A surface that mixes acidic, basic and amide side chains with only a few hydrophobic groups poses a problem of matching: each polar group that a binder covers gives up water and needs a suitable partner in return. The site considered here, formed by helices, strands and loops of an ArsR family transcriptional regulator from Comamonas, is such a surface, and the binder is an antibody Fv. All structures and effects on binding described below are computational predictions, with no laboratory measurement behind them.

The target sequence is: MAEQTIEAAAHKILYILVVEQSLRTQESMSAKALAADLQRHGLSDGDQRAGLDLAVRKGWLQMGADGAVQLTDAGFDLNFNQ

The starting Fv is: VH: QVQLQESGPGLVKPSETLSLTCTVSGFSLSNSDVHWVRQAPGKGLEWLGVISSRGMTRYNTPFTSRLTISVDTSKNQFSLKLSSVTAADTAVYYCARQKDAHLDHWGQGTLVTVSS VL: EIVLTQSPDFQSVTPKEKVTITCRASQSVTDILHWYQQKPDQSPKLLIKHADELESGIPSRFSGSGSGTDFTLTINSLEAEDAATYYCQQTYSTPWTFGQGTKLEIK

Here is the predicted structure of the unmutated complex.
């Protein structure tokens, strides 16, 4: 998977969390519920894993206990509204 | 140049509150989270928690009832308070800057001894 | 919480030899694992980020590999100045955790 494709998947995940799910900084969503939403948006399992890994690697998301995915200040502050 | 420096009293009595300050320079607090890590003498590194410039915190599980991390962006300072200390809290305390999801710059550390 | 177990705990090595240190995670951390060097009386210093990315300013004799649960730090042709304690760290899941450390000494 090309690096630009992985970045696009990560940004789409953050868009879904912030814009569609209205998640705010420090709020979390279950990994299961997120995977269902990403599948509905047409992300393959591979794109989901690569995108989530990049988002965690960049500090935009943080994995928590019981597999929850938490939005960080950095992830929330990405300029998705432009 | 990115710099972090820990400061505070080196000796704290049991049951009292350990209070430390991390003074930072060379980077914008709005762009970087700061972590606290400690190391008991002769032991390994232990992650305590993190704070963002907005005051978002996350603490390691054993410390959730005793630890408070705060930030004062006007002074470029982060603070740590650990209440009800015991000898087990004797350690070198470090602050460190997060870049992406790793710690790229560390302070020099400050030893805090809890005297019984 | 994710436990990181390093091996060995201690190794005495001759300069110019190749050194391998391992870190095993109790569950997958993908590639979100980092290596730090700590010399006596100094703070930790980042060496390798994201399993295999060399940090700027770190000598090329250091390298990292692995993903998932098994990770390796390699020092090709050890120098005397590499005597230190080495820690792996995962930042995939909170709480962030460190391995117990591997101490290298020069013979």
């Amino acid at each position: 998977m090309a690096e630009q494709t992985i970045e696009a998947a990560a940004h789409k995940i953050l868009y879904i969390l912030v814009v569609e799910q209205s998640l705010r900084t420090q709020e979390s969503m279950s990994a299961k519920a997120l995977a269902a939403d990403l599948q509905r948006h047409g992300l393959s399992d591979g794109d989901q894993r690569a995108g989530l890994d990049l988002a965690v690697r960049k500090g935009w998301l943080q994995m928590g206990a019981d597999g929850a995915v938490q939005l960080t200040d950095a992830g929330f502050d990405l300029n998705f509204n432009q | 140049q990115v710099q972090l420096q820990e400061s505070g009293p080196g000796l704290v009595k049991p049951s009292e509150t350990l209070s430390l300050t991390c003074t930072v320079s060379g980077f914008s607090l709005s762009n970087s989270d700061v972590h606290w890590v400690r190391q008991a003498p002769g032991k390994g590194l232990e992650w305590l928690g993190v704070i963002s410039s907005r005051g978002m915190t996350r603490y390691n599980t054993p410390f959730t009832s005793r630890l408070t991390i705060s930030v004062d962006t006007s002074k470029n300072q982060f603070s740590l308070k650990l209440s009800s200390v015991t000898a087990a809290d004797t350690a070198v305390y470090y602050c460190a800057r997060q870049k992406d999801a790793h710690l790229d710059h560390w302070g020099q550390g400050t030893l805090v001894t809890v005297s019984s | 919480e994710i436990v990181l177990t390093q091996s060995p705990d201690f190794q005495s090595v001759t300069p110019k030899e190749k050194v391998t240190i391992t870190c095993r995670a109790s569950q997958s951390v993908t590639d979100i694992l980092h290596w730090y060097q700590q010399k006596p009386d100094q703070s930790p210093k980042l060496l390798i980020k994201h399993a295999d990315e060399l940090e700027s300013g770190i000598p090329s004799r250091f390298s990292g590999s692995g993903s998932g649960t098994d990770f390796t730090l390699t020092i090709n042709s050890l120098e005397a100045e590499d005597a230190a304690t080495y820690y792996c760290q995962q930042t995939y899941s909170t709480p962030w955790t460190f391995g117990q450390g591997t101490k290298l000494e020069i013979k």

Residues are numbered sequentially along each chain, without an antibody numbering scheme. In the starting model, heavy-chain CDR-H2 faces target Gln26, Gln70, Asp73 and Asp77. CDR-H3, CDR-L1 and CDR-L2 gather around the helix bearing target Arg57, while CDR-L3 lies along the strand containing target Gln62 and Met63. Each design is compared with the parent sequence, meaning the best so far, and its change is carried forward only if it improves the prediction.

## Heavy-chain p.Arg54Asn

The heavy-chain p.Arg54Asn design is predicted to underperform the parent sequence by a wide margin. In CDR-H2, the arginine rests against target Asp73 and forms a salt bridge with Asp77, one helical turn away. Asparagine is neutral and much shorter, so it probably cannot serve this acidic patch, although the variant yields no reliable pose in which to check.

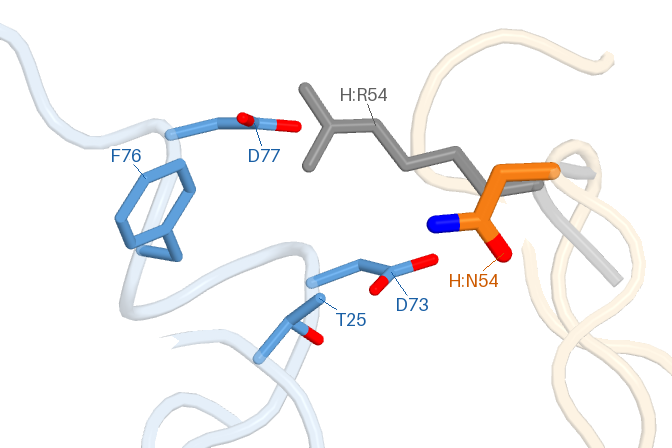
Heavy-chain p.Arg54Asn is laid onto the parent pose, with the old side chain gray, the new one orange, and target Thr25, Asp73, Phe76 and Asp77 blue. Here and below, any dashes link polar atoms that lie close in one sampled model; the discussion ignores those that don't recur across predictions.

## Heavy-chain p.Gln98His

Compared with the parent sequence, heavy-chain p.Gln98His produces looser predicted binding. This CDR-H3 glutamine only grazes target Gly59, and the histidine design cannot be placed with confidence, so the contacts do not explain the loss. A rigid ring may alter how the base of the loop is supported.

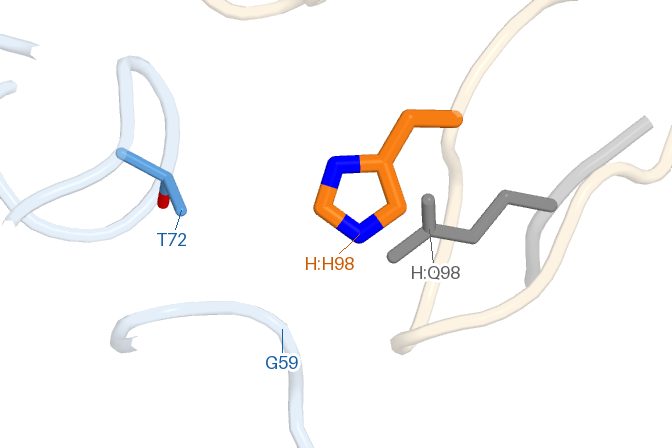
Heavy-chain p.Gln98His is shown with target Gly59 and Thr72.

## Light-chain p.Ile32Gln

The change modeled here is light-chain p.Ile32Gln, and it appears to impair binding. The CDR-L1 isoleucine lies against target Val56 and Arg57, whose side chains both offer aliphatic surface. The variant's position is uncertain, but a polar amide is plausibly a poorer cover for this patch than a branched hydrocarbon.

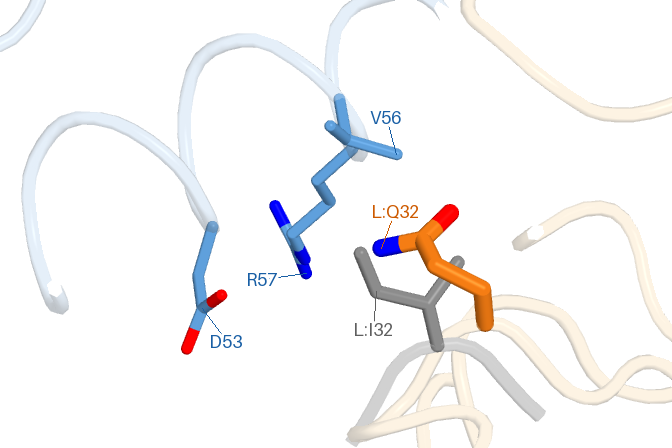
Light-chain p.Ile32Gln is shown with target Asp53, Val56 and Arg57.

## Light-chain p.Asp31Glu

Modeling suggests that light-chain p.Asp31Glu greatly loosens binding relative to the parent sequence. The CDR-L1 aspartate makes only marginal contact with target Arg57, and no dependable complex emerges for glutamate. Since the charge is conserved, the extra methylene may misplace the carboxylate, but so faint a contact does not account for so large an effect.

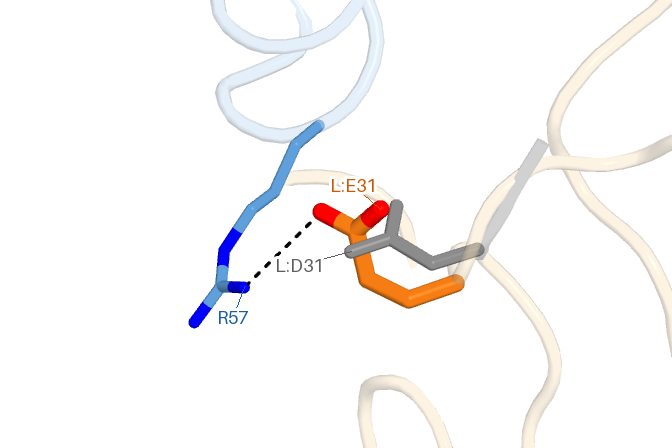
Light-chain p.Asp31Glu is shown beside target Arg57.

## Heavy-chain p.Ala101Thr

Swapping in heavy-chain p.Ala101Thr is expected to leave the Fv a much weaker binder. The CDR-H3 alanine sits against target Arg57, and their backbones share a hydrogen bond. Such a close approach probably leaves little room for a β-branched side chain, though the model offers no trustworthy geometry for threonine.

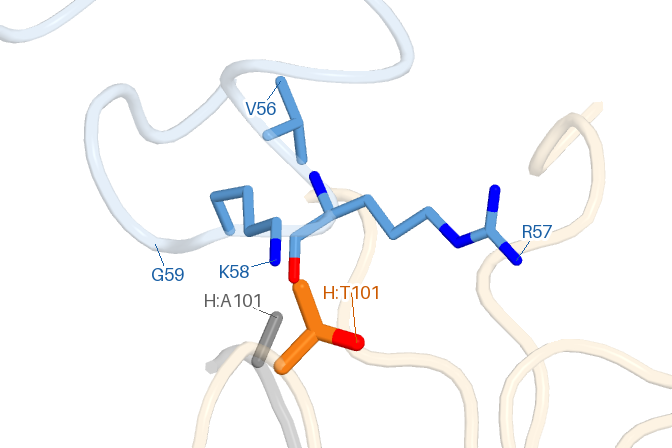
Heavy-chain p.Ala101Thr is overlaid on the parent pose, with target Val56, Arg57, Lys58 and Gly59.

## Heavy-chain p.Ala101Met

Put briefly, the prediction for heavy-chain p.Ala101Met is far worse. Methionine is unbranched and flexible, yet this design also lacks a credible pose to replace alanine's close fit against target Arg57. That two chemically different, larger residues both fare badly suggests that size is the constraint.

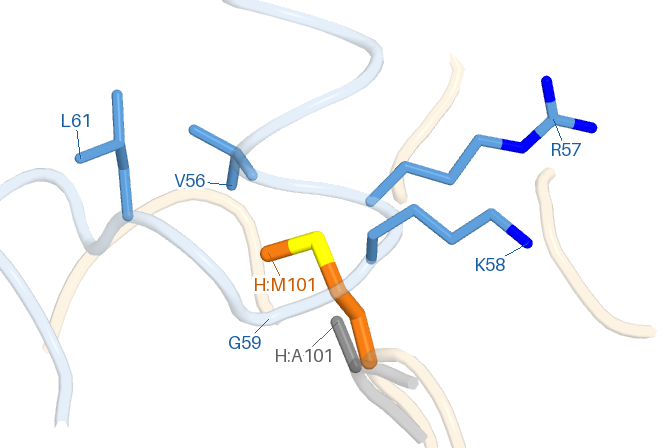
Heavy-chain p.Ala101Met is overlaid on the parent pose, with target Val56 through Gly59 and Leu61.

## Light-chain p.Trp96Gln

The light-chain p.Trp96Gln design falls far short of the parent sequence in predicted binding. The CDR-L3 tryptophan hydrogen-bonds to target Gln62, whereas the variant's contacts cannot be assigned. Glutamine can also donate a hydrogen bond, so the bulk and rigidity of the indole may matter more than its donor group alone.

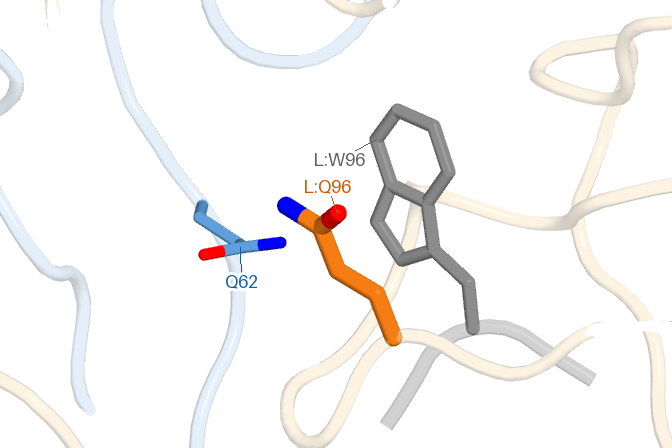
Light-chain p.Trp96Gln is shown beside target Gln62.

## Heavy-chain p.Arg58Glu

Heavy-chain p.Arg58Glu produces much looser computed binding than the parent sequence. The CDR-H2 arginine donates a hydrogen bond to target Gln70, and the glutamate design settles into no convincing arrangement. Glutamate is shorter, cannot act as that donor, and adds negative charge to a loop facing target aspartates, any of which could contribute.

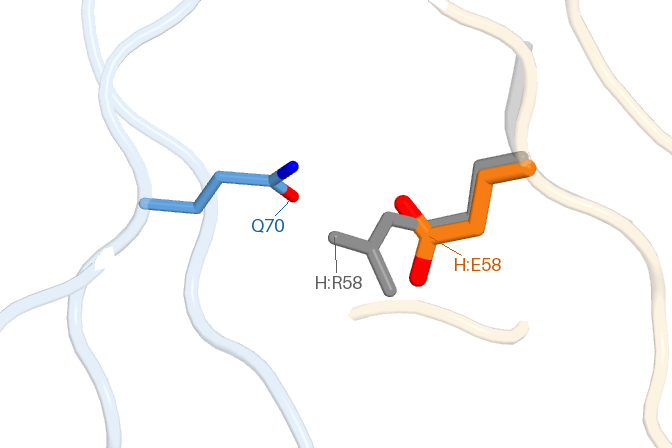
Heavy-chain p.Arg58Glu is laid onto the parent pose beside target Gln70.

## Light-chain p.Thr94Met

When light-chain p.Thr94Met is modeled, it appears to enhance binding, and this design becomes the parent sequence. Like threonine, the CDR-L3 methionine contacts target Gln62 and pairs its backbone with that of target Met63, but it adds a backbone hydrogen bond to target Ala65. Because that bond involves the main chain, the side chain may act indirectly, letting the loop settle along the strand. Heavy-chain Asp33 also comes close to target Asp73, a potentially repulsive pairing that does not cancel the gain.

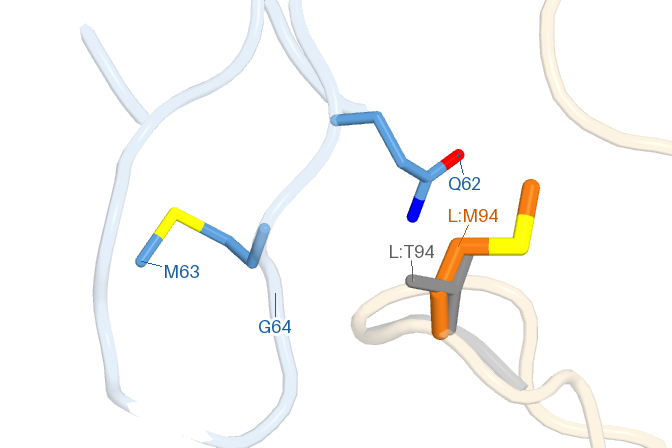
Light-chain p.Thr94Met is shown with target Gln62, Met63 and Gly64.

## Light-chain p.Asp31Thr

The modeled complex suggests that light-chain p.Asp31Thr leaves binding essentially unchanged, so aspartate stays. Threonine exchanges a glancing contact with target Arg57 for a hydrogen bond to target Asp53. Further hydrogen bonds join light-chain Thr30 to target Asp53, and the backbones of light-chain Thr91 and Tyr92 to target Gln62 and Met63, respectively. These bonds may do little more than repay the cost of displacing water.

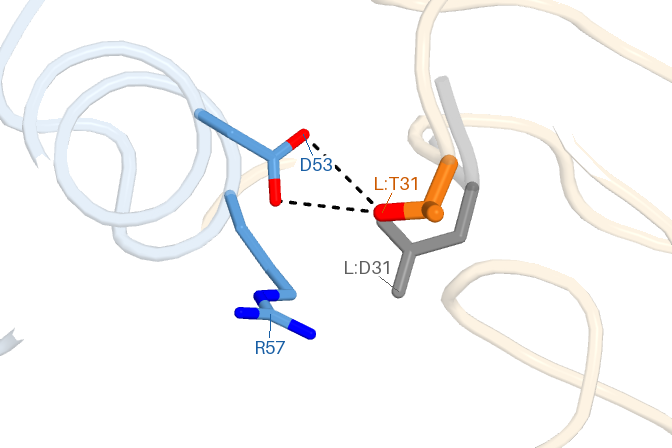
Light-chain p.Asp31Thr is shown with target Asp53 and Arg57.

## Heavy-chain p.Arg54Phe

Introducing heavy-chain p.Arg54Phe is predicted to make the Fv a far weaker binder. Phenylalanine offers bulk that might cover target Asp73, but it cannot replace the salt bridge to target Asp77, and the complex is no longer well defined. Taken with the asparagine design, this points to a need for positive charge.

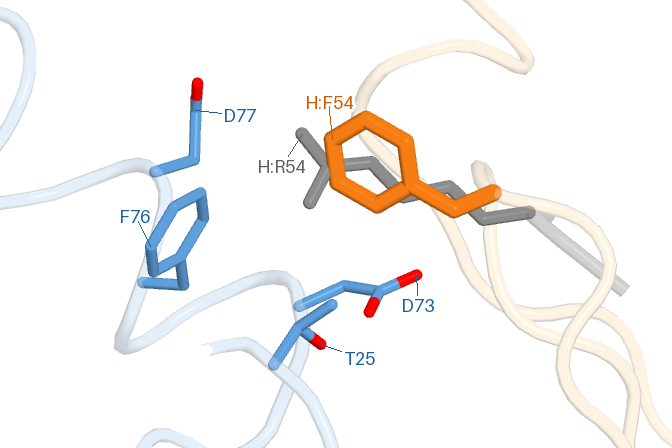
Heavy-chain p.Arg54Phe is shown with target Thr25, Asp73, Phe76 and Asp77.

## Heavy-chain p.Ser52Gly

In a word, the predicted effect of heavy-chain p.Ser52Gly is neutral, and serine is retained. Without the hydroxyl, this CDR-H2 position loses its hydrogen bond to target Asp73 and merely brushes it. Light-chain Tyr92 and Trp96 lose their bonds to target Gln62, as does light-chain Met94 to target Ala65, while light-chain Ser93 gains one to the backbone of target Met63. The contacts do not explain why these losses cost so little.

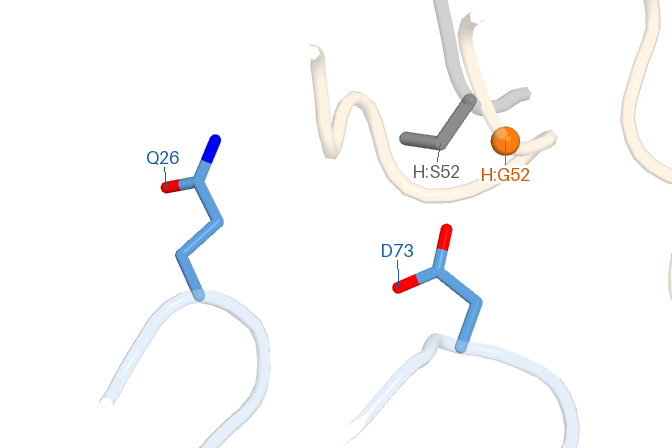
Heavy-chain p.Ser52Gly is shown with target Gln26 and Asp73.

## Light-chain p.Thr30Ser

The light-chain p.Thr30Ser design outperforms the parent sequence in predicted binding, and the change is carried forward. Threonine in CDR-L1 leans on target Asp53; serine keeps that contact and adds a hydrogen bond to it. Removing the methyl group probably frees the hydroxyl to turn toward the carboxylate.

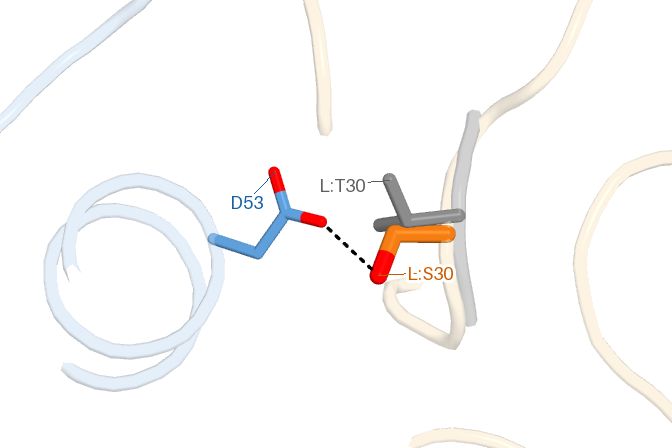
Light-chain p.Thr30Ser is shown beside target Asp53.

## Heavy-chain p.Arg58Lys

Set against the parent sequence, heavy-chain p.Arg58Lys produces roughly equivalent computed binding and is not adopted. Lysine preserves the hydrogen bond to target Gln70. A long, positively charged donor therefore seems sufficient here, with no particular need for the guanidinium group.

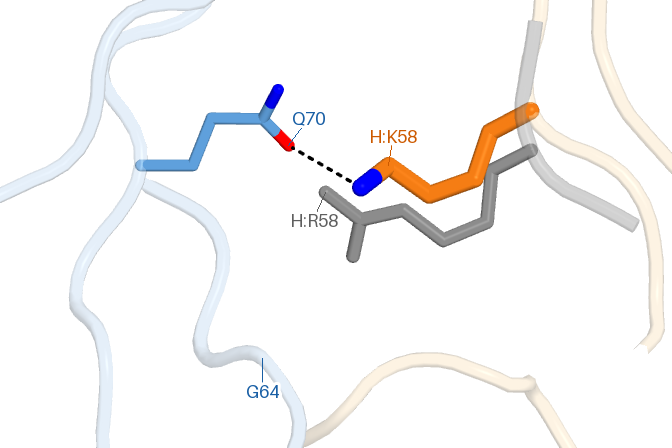
Heavy-chain p.Arg58Lys is shown with target Gly64 and Gln70.

## Heavy-chain p.Arg54Lys

Here the modeled change is heavy-chain p.Arg54Lys, which appears to impair binding. Lysine keeps the salt bridge to target Asp77 and still lies against Asp73. It lacks, however, the contact with target Thr25 and the backbone hydrogen bond to Asp73 that arginine makes in the current parent sequence. The CDR-L3 bonds to target Gln62 are also lost, and light-chain Ser93 gains one to target Met63, but the same exchange was tolerated with heavy-chain p.Ser52Gly. Charge thus seems to supply part of arginine's contribution, and its reach and flat shape may supply the rest.

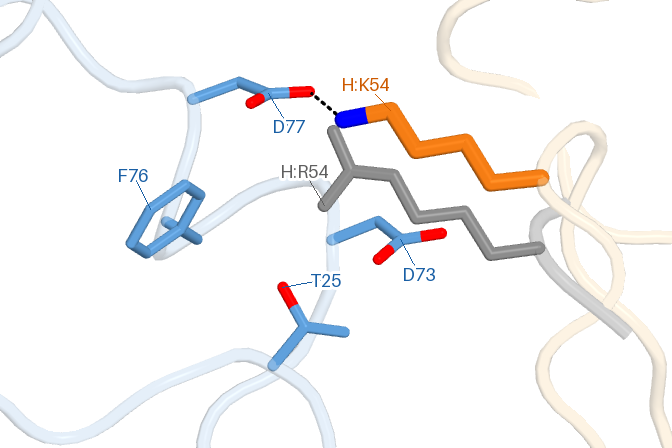
Heavy-chain p.Arg54Lys is shown with target Thr25, Asp73, Phe76 and Asp77.

## Heavy-chain p.Arg58Ala

The modeled complex indicates that heavy-chain p.Arg58Ala loosens binding severely. The hydrogen bond to target Gln70 disappears and the Fv shifts, leaving alanine against target Phe80. Heavy-chain Ser53 loses its hydrogen bonds to target Asp73, and the separation of heavy-chain Asp33 from that same carboxylate does not compensate. A long basic residue at position 58 may therefore help hold CDR-H2 in register.

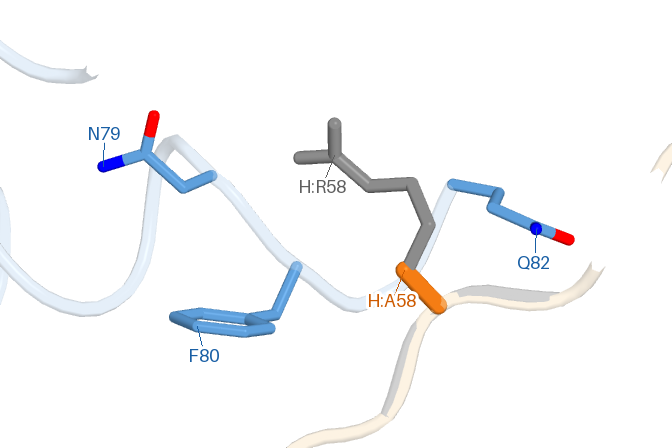
Heavy-chain p.Arg58Ala is shown with the parent binder laid onto the new pose, near target Asn79, Phe80 and Gln82.

## Heavy-chain p.Met56Tyr

Swapping in heavy-chain p.Met56Tyr is expected to give a stronger binder, and this design becomes the parent sequence. Methionine in CDR-H2 contacts target Gln26, whereas tyrosine spans both Thr25 and Gln26. Heavy-chain Asp33 also no longer sits close to target Asp73. The broader aromatic surface is a plausible source of the gain, perhaps assisted by reduced repulsion.

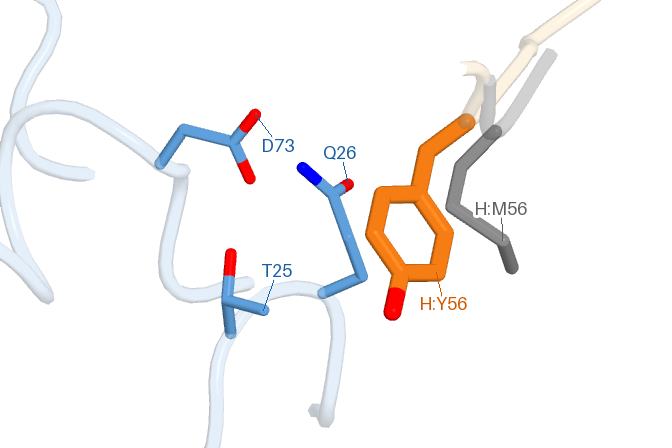
Heavy-chain p.Met56Tyr is shown with target Thr25, Gln26 and Asp73.

## Heavy-chain p.Asn31Gln

The prediction for heavy-chain p.Asn31Gln is best summarized as neutral, and asparagine remains. Neither amide makes a persistent contact with the target from this CDR-H1 position. Heavy-chain Asp33 again approaches target Asp73 without evident cost, suggesting that this pairing carries little weight.

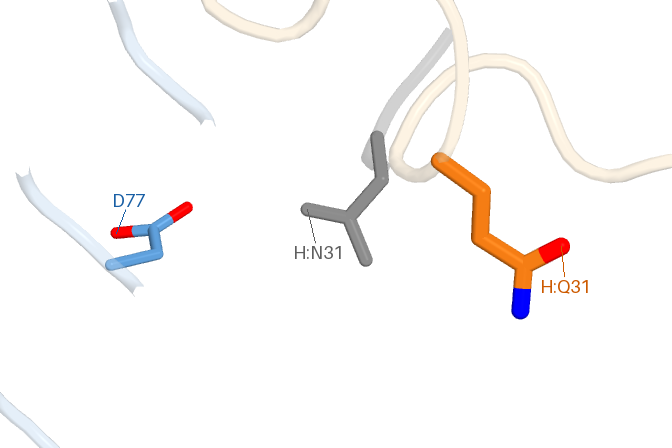
Heavy-chain p.Asn31Gln is shown with target Asp77.

## The resulting interface

The best design combines light-chain p.Thr30Ser + p.Thr94Met with heavy-chain p.Met56Tyr. It is predicted to bind far better than the starting Fv, and its interface is modeled with confidence.

Its sequence is: VH: QVQLQESGPGLVKPSETLSLTCTVSGFSLSNSDVHWVRQAPGKGLEWLGVISSRGYTRYNTPFTSRLTISVDTSKNQFSLKLSSVTAADTAVYYCARQKDAHLDHWGQGTLVTVSS VL: EIVLTQSPDFQSVTPKEKVTITCRASQSVSDILHWYQQKPDQSPKLLIKHADELESGIPSRFSGSGSGTDFTLTINSLEAEDAATYYCQQTYSMPWTFGQGTKLEIK

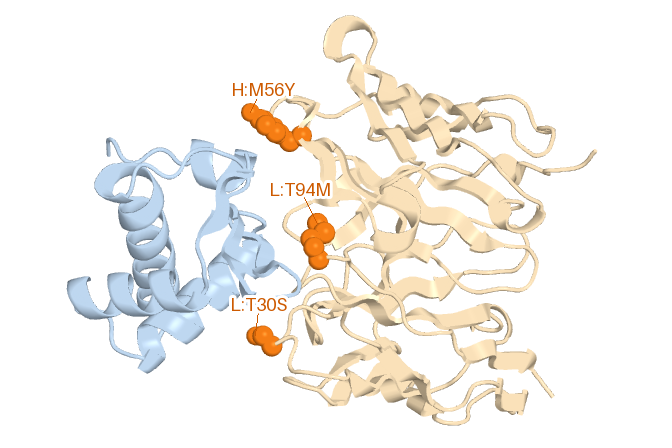
The whole final complex is shown with the target pale blue, the binder pale orange, and the side chains that differ from the start as orange spheres.

On the heavy chain, the predictions favor a basic CDR-H2 opposite the target's acidic helix. Position 54 is best served by arginine, reaching target Asp73 and Asp77, and position 58 by arginine or lysine, bonding to target Gln70. Tyrosine is preferred at position 56, over target Thr25 and Gln26. In CDR-H3, a small alanine at position 101 suits the backbone contact with target Arg57, and glutamine is preferred to histidine at position 98.

On the light chain, the predictions favor a small hydroxyl at position 30 for target Asp53 and a hydrophobic isoleucine at position 32 for target Val56 and Arg57. Position 31 accepts threonine or aspartate, the latter forming a salt bridge with target Arg57 in the final model. Light-chain Met94 and Trp96 suit the target segment from Gln62 to Ala65, where backbone pairing accompanies side-chain contact.

The models disfavor removing or reversing the positive charges of CDR-H2, enlarging heavy-chain Ala101, lengthening light-chain Asp31 to glutamate, and replacing light-chain Ile32 or Trp96 with a polar amide. Added hydrogen bonds alone do not reliably improve predicted binding at this site, which appears to depend on side chains of suitable charge, reach and size.